# Reading the interface between a nanobody and a bacterial peptidase

The target was a peptidase from Micrococcaceae, or possibly one domain of it: MSPGAERRNQRVEQIMWEVVDRLFETWADELQGINFAVRTAPTSASLERATARGETVPLGVATVRQERRNPHRSTRHVVLFRRPIETSAVDEHHLAHIVADVVIELVSEFLNVPPEEIDPIYGTGPHR

The starting binder was a nanobody of 125 residues: EVQLVESGGGLVQPGGSLRLSCAASGFAISDAFMSWVRQAPGKGLEWIGRIIDSGDIYYNPSLKSLVTISRDNSKNTLYLQMNSLRAEDTATYYCARAEIDLDGDTRIYSPFAYWGQGTTVTVSS

Modelled complex:
Amino acid sequence: MSPGAERRNQRVEQIMWEVVDRLFETWADELQGINFAVRTAPTSASLERATARGETVPLGVATVRQERRNPHRSTRHVVLFRRPIETSAVDEHHLAHIVADVVIELVSEFLNVPPEEIDPIYGTGPHR
Amino acid sequence: EVQLVESGGGLVQPGGSLRLSCAASGFAISDAFMSWVRQAPGKGLEWIGRIIDSGDIYYNPSLKSLVTISRDNSKNTLYLQMNSLRAEDTATYYCARAEIDLDGDTRIYSPFAYWGQGTTVTVSS
Repeated sequence: MSPGAERRNQRVEQIMWEVVDRLFETWADELQGINFAVRTAPTSASLERATARGETVPLGVATVRQERRNPHRSTRHVVLFRRPIETSAVDEHHLAHIVADVVIELVSEFLNVPPEEIDPIYGTGPHR
Repeated sequence: EVQLVESGGGLVQPGGSLRLSCAASGFAISDAFMSWVRQAPGKGLEWIGRIIDSGDIYYNPSLKSLVTISRDNSKNTLYLQMNSLRAEDTATYYCARAEIDLDGDTRIYSPFAYWGQGTTVTVSS
């Protein structure tokens, strides 16, 4: 299914796509094997990991998934959790910076590059 | 079956212009998010821009003055117009289609789910 055929403009998704496009200006080669996703709520696994580490509710996760149709192939996923992200934001400007920072942090995990080196916008907005 | 076929590459002199085509089949290009991407010899991929279903176009700022993305929905074809070409624009140019998959309440965006085979542009005197 193409994005155009099922397009719904949720604000978190729209911001995520804008951030991803900005990252492609510099990191297209490194990002081509990464899929980007938005889930309404954290997975049970993500909540369990955060609890085990003494961390707050997760805003997203970087994960590797095996392809259902080809179990010998796996793809890297950056997954944002919409509700915790929305709850963390106080206005539109804050929401955009939270989404950008989360995407950059999760991409940083895959690229093994500090977030500050990935995008100079990282950490420049309101605190979450 | 989704297919993307690029054409229009070739040899061009510095300062010249070239229009690349991406013929799509198996889907309506008017419903898709489409990108142009290039790869210079020995280099990584460089994203050029994206056109979405509404017709809105987003460009890599470093290339925005050199390129224009357009489409013809009646021909199901995506275009890349390049002007004032320089030697550093020598590359293989690809079109790609994004896809959204639904897996429960998760919406998964694959920015380059389908690729063409590419068309090569060489800018040389």

The site combined a helical surface, bearing target W17, D21, F24 and E25, with a strand running from target N35 to R39. The nanobody's CDR3 loop paired with that strand through backbone hydrogen bonds, while CDR2 and framework residues met the helix. Residues are numbered sequentially along each chain, without an antibody numbering scheme.

All structures and binding effects described here were computed, and none was measured. Each variant was built on, and compared with, the best design up to that point, called the parent sequence.

## CDR3 along the target strand

When introduced into the starting binder, I108H was predicted to impair binding severely. Binder I108 had rested against target N35 and A37, between the two CDR3 residues whose backbones paired with the strand. With histidine there, the complex could not be modelled reliably, so its new contacts are unknown. A branched aliphatic side chain probably suited this strand surface better than a polar ring. I108 stayed.

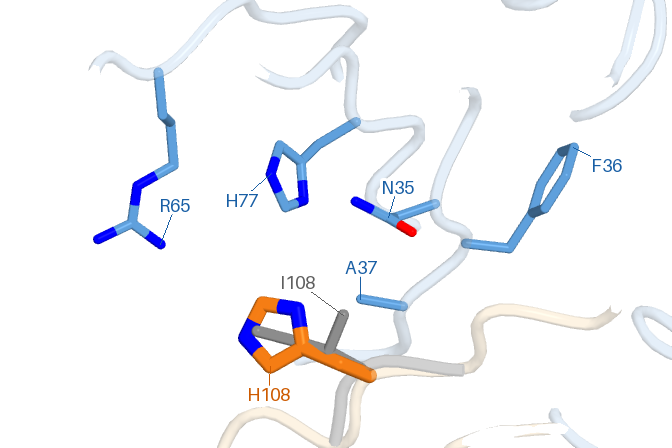
I108H is shown with target N35, F36 and A37, with the old side chain in gray, the new one in orange and target residues in blue. Dashes in these pictures mark polar contacts in a single prediction; the text counts only contacts that most of the models share.

The R107K variant was expected to bind more avidly than the parent sequence. Binder R107 had packed against target E13, formed a salt bridge with it, and paired its backbone with that of target V38. Lysine preserved all of this, but gave up a hydrogen bond to the backbone of target E6. Binder D31, F33 and D53 also lost contacts near the target's N terminus. These losses do not explain the gain, though they suggest that those contacts were dispensable. R107K was carried forward.

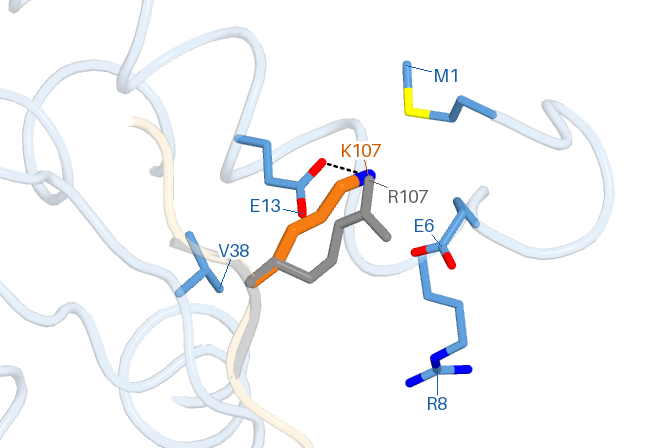
R107K is shown with target E6, R8, E13 and V38.

With D103P, computed binding came out far weaker than for the parent sequence. Binder D103 had formed a salt bridge with target R65, whereas proline made no lasting contact. Binder I108 also slipped away from target N35, although binder D105 gained a backbone hydrogen bond with target T40. Proline both removes the charge and restricts the backbone, and either effect could have been responsible. The change was dropped.

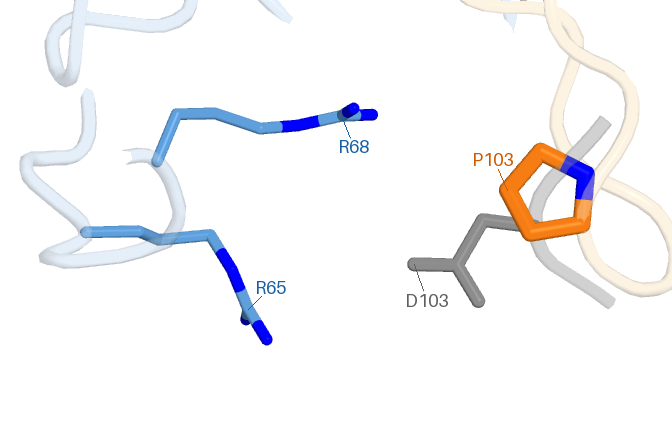
D103P is shown with target R65 and R68.

When Y109D was assessed, the modelled binder fell far short of the parent sequence. Binder Y109 had laid its ring against target W17 and F36 while its backbone hydrogen-bonded to F36. The aspartate variant yielded no trustworthy bound structure. A short, charged side chain covers little aromatic surface and is costly to remove from water, which plausibly accounted for the result. Y109 was retained.

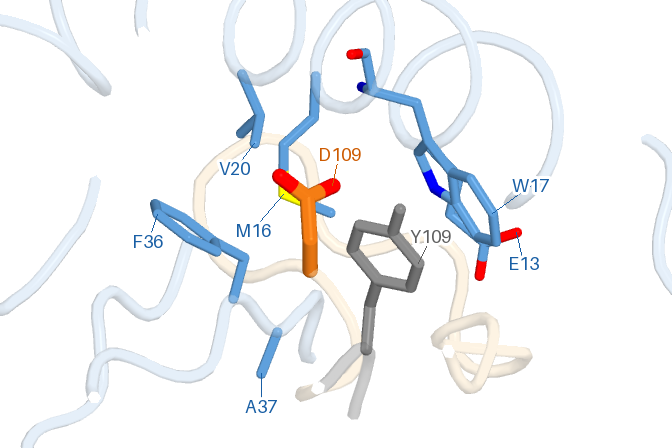
Y109D is laid onto the parent's pose, beside target M16, W17, V20 and F36.

The prediction for T106Q was greatly impaired binding. Threonine and glutamine both packed against target R39, and the only contact lost lay elsewhere, between binder framework residue L45 and target D29. The contacts offer no clear reason for so large an effect, a reminder that keeping the same neighbour does not make two side chains equivalent. The parent sequence kept T106.

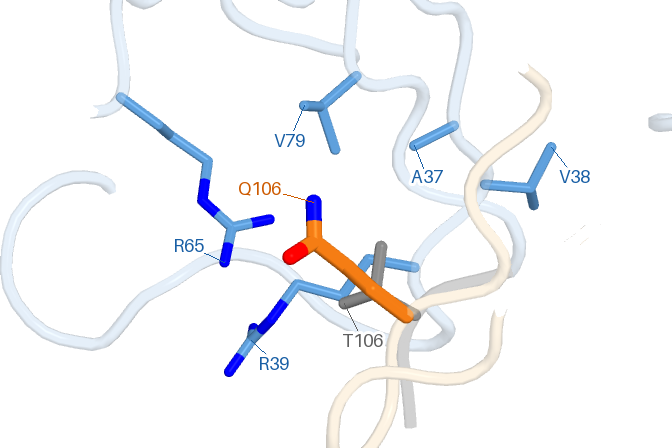
T106Q is shown with target A37, V38, R39 and R65.

## CDR2 and the target helix

With Y58R in place, the target was predicted to be held much more tightly. Binder Y58 had made no persistent contact, but arginine lay against target D21 and R22 and formed a salt bridge with target E25. The binder's framework joined in, with W47 packing against that glutamate and N60 hydrogen-bonding to its backbone.

Target D21 and E25 sat about one helical turn apart and so presented an acidic patch on the same face. A long, positive side chain was a natural match, and it may also have helped settle the framework against the helix. Y58R joined R107K in the parent sequence.

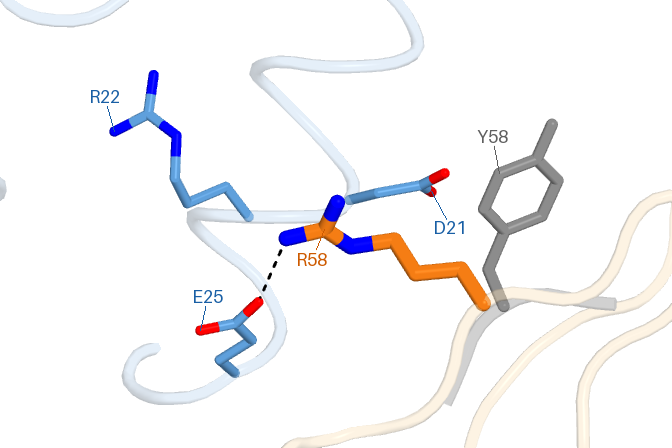
Y58R is shown with target D21, R22 and E25.

## The middle and base of CDR3

Introduced together, T106Y and P111Y were predicted to weaken binding sharply. Binder T106 had touched only target R39, whereas Y106 also reached target A37, R65, H77 and V79 and hydrogen-bonded to H77. Binder P111 had nestled among target W17, F24 and F36. Y111 kept the first two, lost F36 and added a hydrogen bond to target D21.

The binder also shifted on the target, which suggests that the larger rings did not fit the original arrangement despite their added contacts. Neither change was tried alone, so neither can take the blame, and both were discarded.

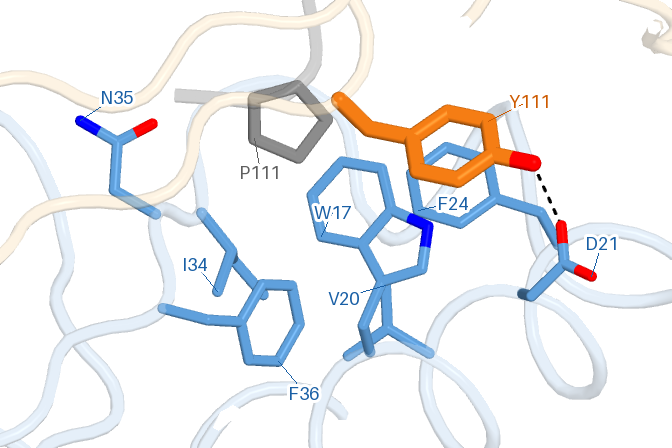
P111Y is shown with target W17, D21, F24 and F36.

The variant combining P111M and F112M was expected to bind far less avidly than the parent sequence. Beside binder P111 and its aromatic partners, binder F112 had packed against target F24 and Q32. With two methionines, no dependable placement on the target emerged. Methionine is hydrophobic but flexible, so the pair may have lacked the shape supplied by a rigid proline and a flat ring. Their separate effects remained unknown, and neither was kept.

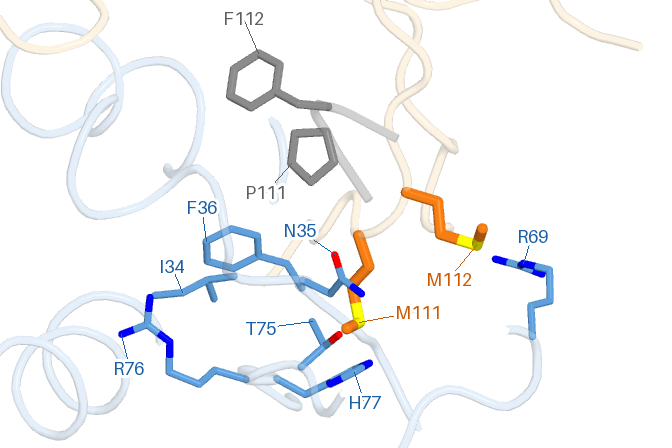
P111M and F112M are laid onto the parent's pose, with target I34, N35, F36 and H77.

With T106V, modelled binding came out much weaker than for the parent sequence. Valine is nearly the same shape as threonine, with a methyl in place of the hydroxyl, and it still leaned on target R39. Next door, binder D105 lost its salt bridge with target R39 and gained a hydrogen bond to target T40. That exchange may have contributed, but the size of the drop was not clearly explained. T106 again stayed.

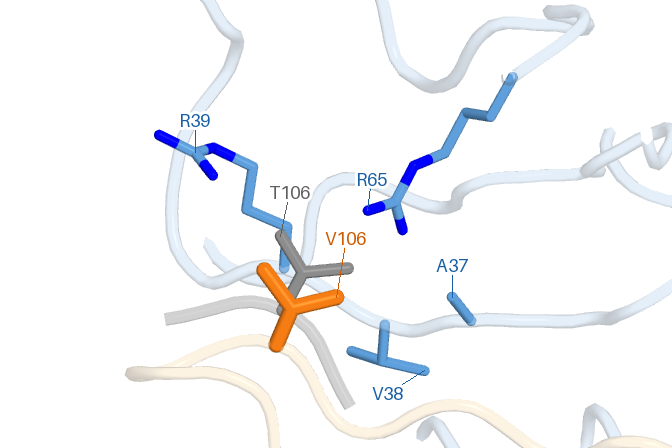
T106V is shown with target A37, V38, R39 and R65.

## CDR3 between the target's N-terminal region and strand

On assessment, the I100F binder was predicted to perform about like the parent sequence. Neither isoleucine nor phenylalanine held a steady contact with the target in this background, so the larger ring apparently had nothing to add. The change was not adopted on this result.

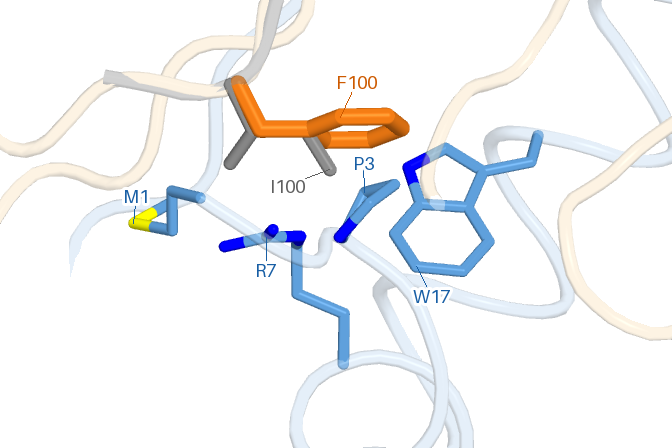
I100F is shown with target M1, P3, R7 and W17.

For I108R, the computed result was strongly impaired binding. Arginine kept the packing that isoleucine had made on target N35 and A37, but it placed a positive charge near target R65. The salt bridge between binder D103 and that same target arginine disappeared. Repulsion was a likely contributor, and together with I108H the result suggested that this position suited a nonpolar side chain of modest size. I108 was kept.

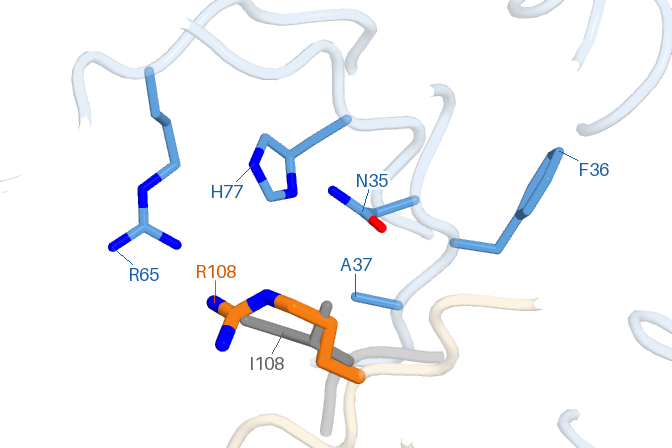
I108R is shown with target N35, A37, R65 and H77.

With I100F and K107L made together, the target was expected to be held more tightly. Binder K107 had formed a salt bridge with target E13. Leucine gave that up, yet still packed on E13, kept the backbone pairing with target V38, and added packing against target G4, R7 and R8. Binder F100 rested on target R8 and W17, where I100 had found no steady partner.

Around them, binder F33 packed on target R8, binder D53 formed a salt bridge with it, and binder L102 reached target P3, while binder D105 lost its salt bridge to target R39. Closer packing around target R8 seems to have outweighed the lost charge pairs. Since I100F alone had been neutral, the gain appeared to need leucine, but whether leucine needed phenylalanine was not tested. Both changes entered the parent sequence.

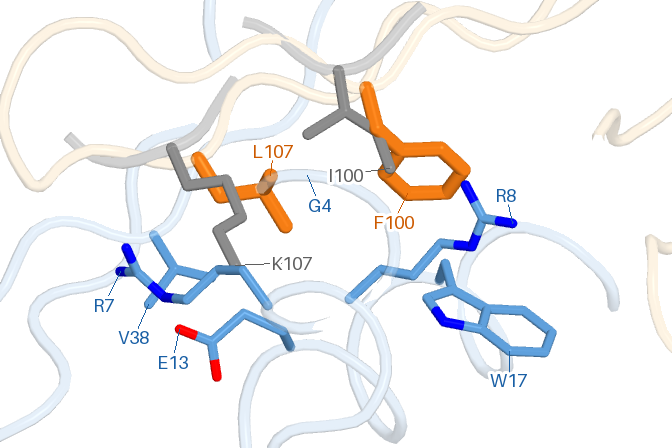
K107L and I100F are shown with target G4, R7, R8, E13, W17 and V38.

When introduced into this binder, T106M had essentially no predicted effect on binding. Methionine kept threonine's contact with target R39 and extended to target A37. This tolerance argued against a strict need for either a hydroxyl or a small side chain. However, glutamine and valine had been tried in earlier parent sequences, so the difference could reflect the background as well as the residue. T106 remained.

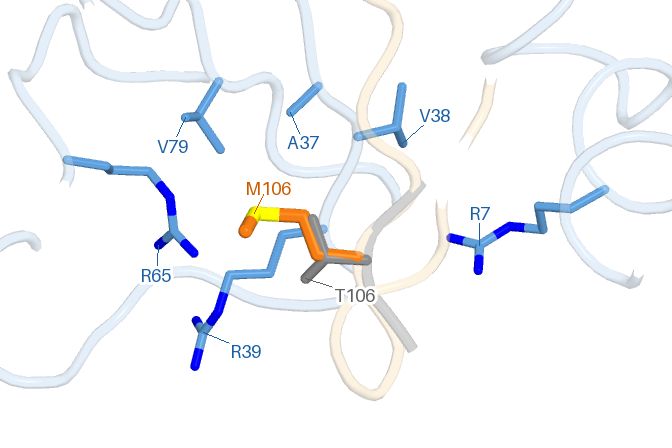
T106M is shown with target R7, A37, R39 and R65.

The Y109F variant was expected to bind about as avidly as the parent sequence. Like tyrosine, phenylalanine packed against target M16, W17, V20 and F36 and maintained the backbone pairing with F36. Elsewhere, binder R58 traded packing on target D21 for a salt bridge with it and gained packing on target E25. Read alongside Y109D, this implied that the ring mattered and the hydroxyl contributed little. The parent sequence kept Y109.

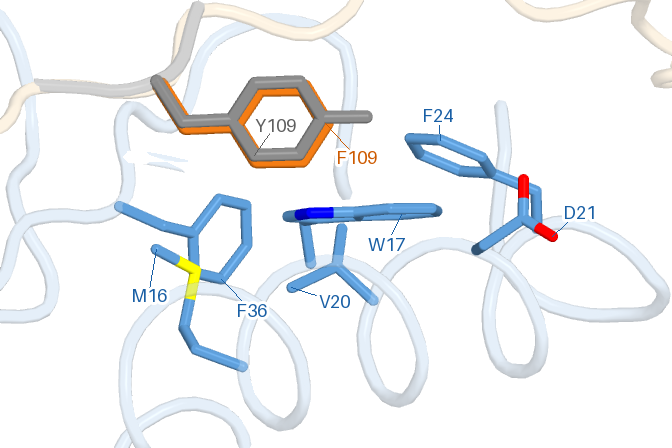
Y109F is shown with target M16, W17, V20 and F36.

With L107Q, predicted binding came out weaker than for the parent sequence. Glutamine retained the pairing with target V38 and the packing on target R7 and R8, and it added a hydrogen bond to the R8 backbone. It lost leucine's contacts with target G4 and E13, however. Binder Y109 also lost touch with target M16, while binder R50 gained packing on target D21. The new hydrogen bond apparently did not repay the lost packing and the cost of taking an amide out of water. L107 stayed.

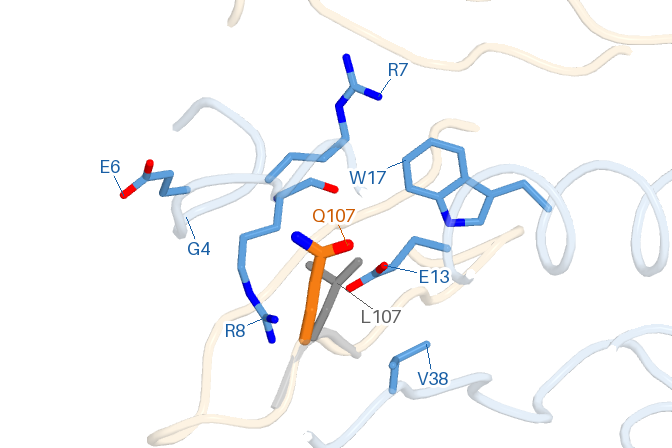
L107Q is shown with target G4, R7, R8, E13 and V38.

With D105G in place, the target was predicted to be held about equally tightly. Binder D105 had hydrogen-bonded to target R7 through its backbone and to target T40 through its side chain. Glycine kept only the backbone bond, and binder R58 lost its packing on target D21. The aspartate side chain therefore seemed to add little in this background. The change was not carried forward.

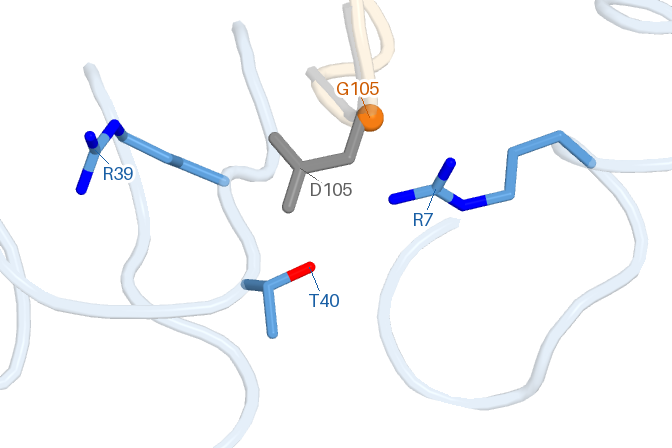
D105G is shown with target R7, R39 and T40.

## The whole interface

The best design carried Y58R, I100F and R107L, the last reached by way of lysine, and it was predicted to bind far better than the start.

Its sequence was: EVQLVESGGGLVQPGGSLRLSCAASGFAISDAFMSWVRQAPGKGLEWIGRIIDSGDIRYNPSLKSLVTISRDNSKNTLYLQMNSLRAEDTATYYCARAEFDLDGDTLIYSPFAYWGQGTTVTVSS

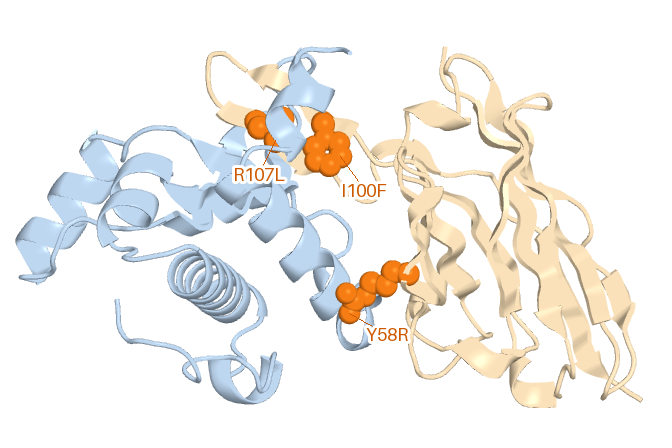
The final complex is shown with the target in pale blue, the binder in pale orange and the side chains that differ from the start as orange spheres.

The predictions favored a binder whose CDR3 backbone paired with target V38 and F36 through positions 107 and 109. Along that stretch, they preferred isoleucine at binder position 108 and an aromatic ring, either tyrosine or phenylalanine, at 109. Leucine at 107, together with phenylalanine at 100, gave the best modelled fit around target R8. Binder P111 and F112 covered the aromatic surface around target F24, although they were only ever changed in double variants.

Around this core, the predictions favored complementary charges. Arginine at binder position 58, facing target D21 and E25, brought the largest computed gain, and aspartate at 103 paired with target R65. Binder R50 and D53 also formed salt bridges, with target D21 and R8 respectively, but were never varied.

The changes to avoid, by these predictions, were histidine or arginine at binder position 108, aspartate at 109, proline at 103, glutamine at 107, and the paired tyrosines at 106 and 111 or methionines at 111 and 112. Position 105 tolerated the loss of its side chain. Position 106 was safest as threonine, with methionine the only replacement tried that left predicted binding intact.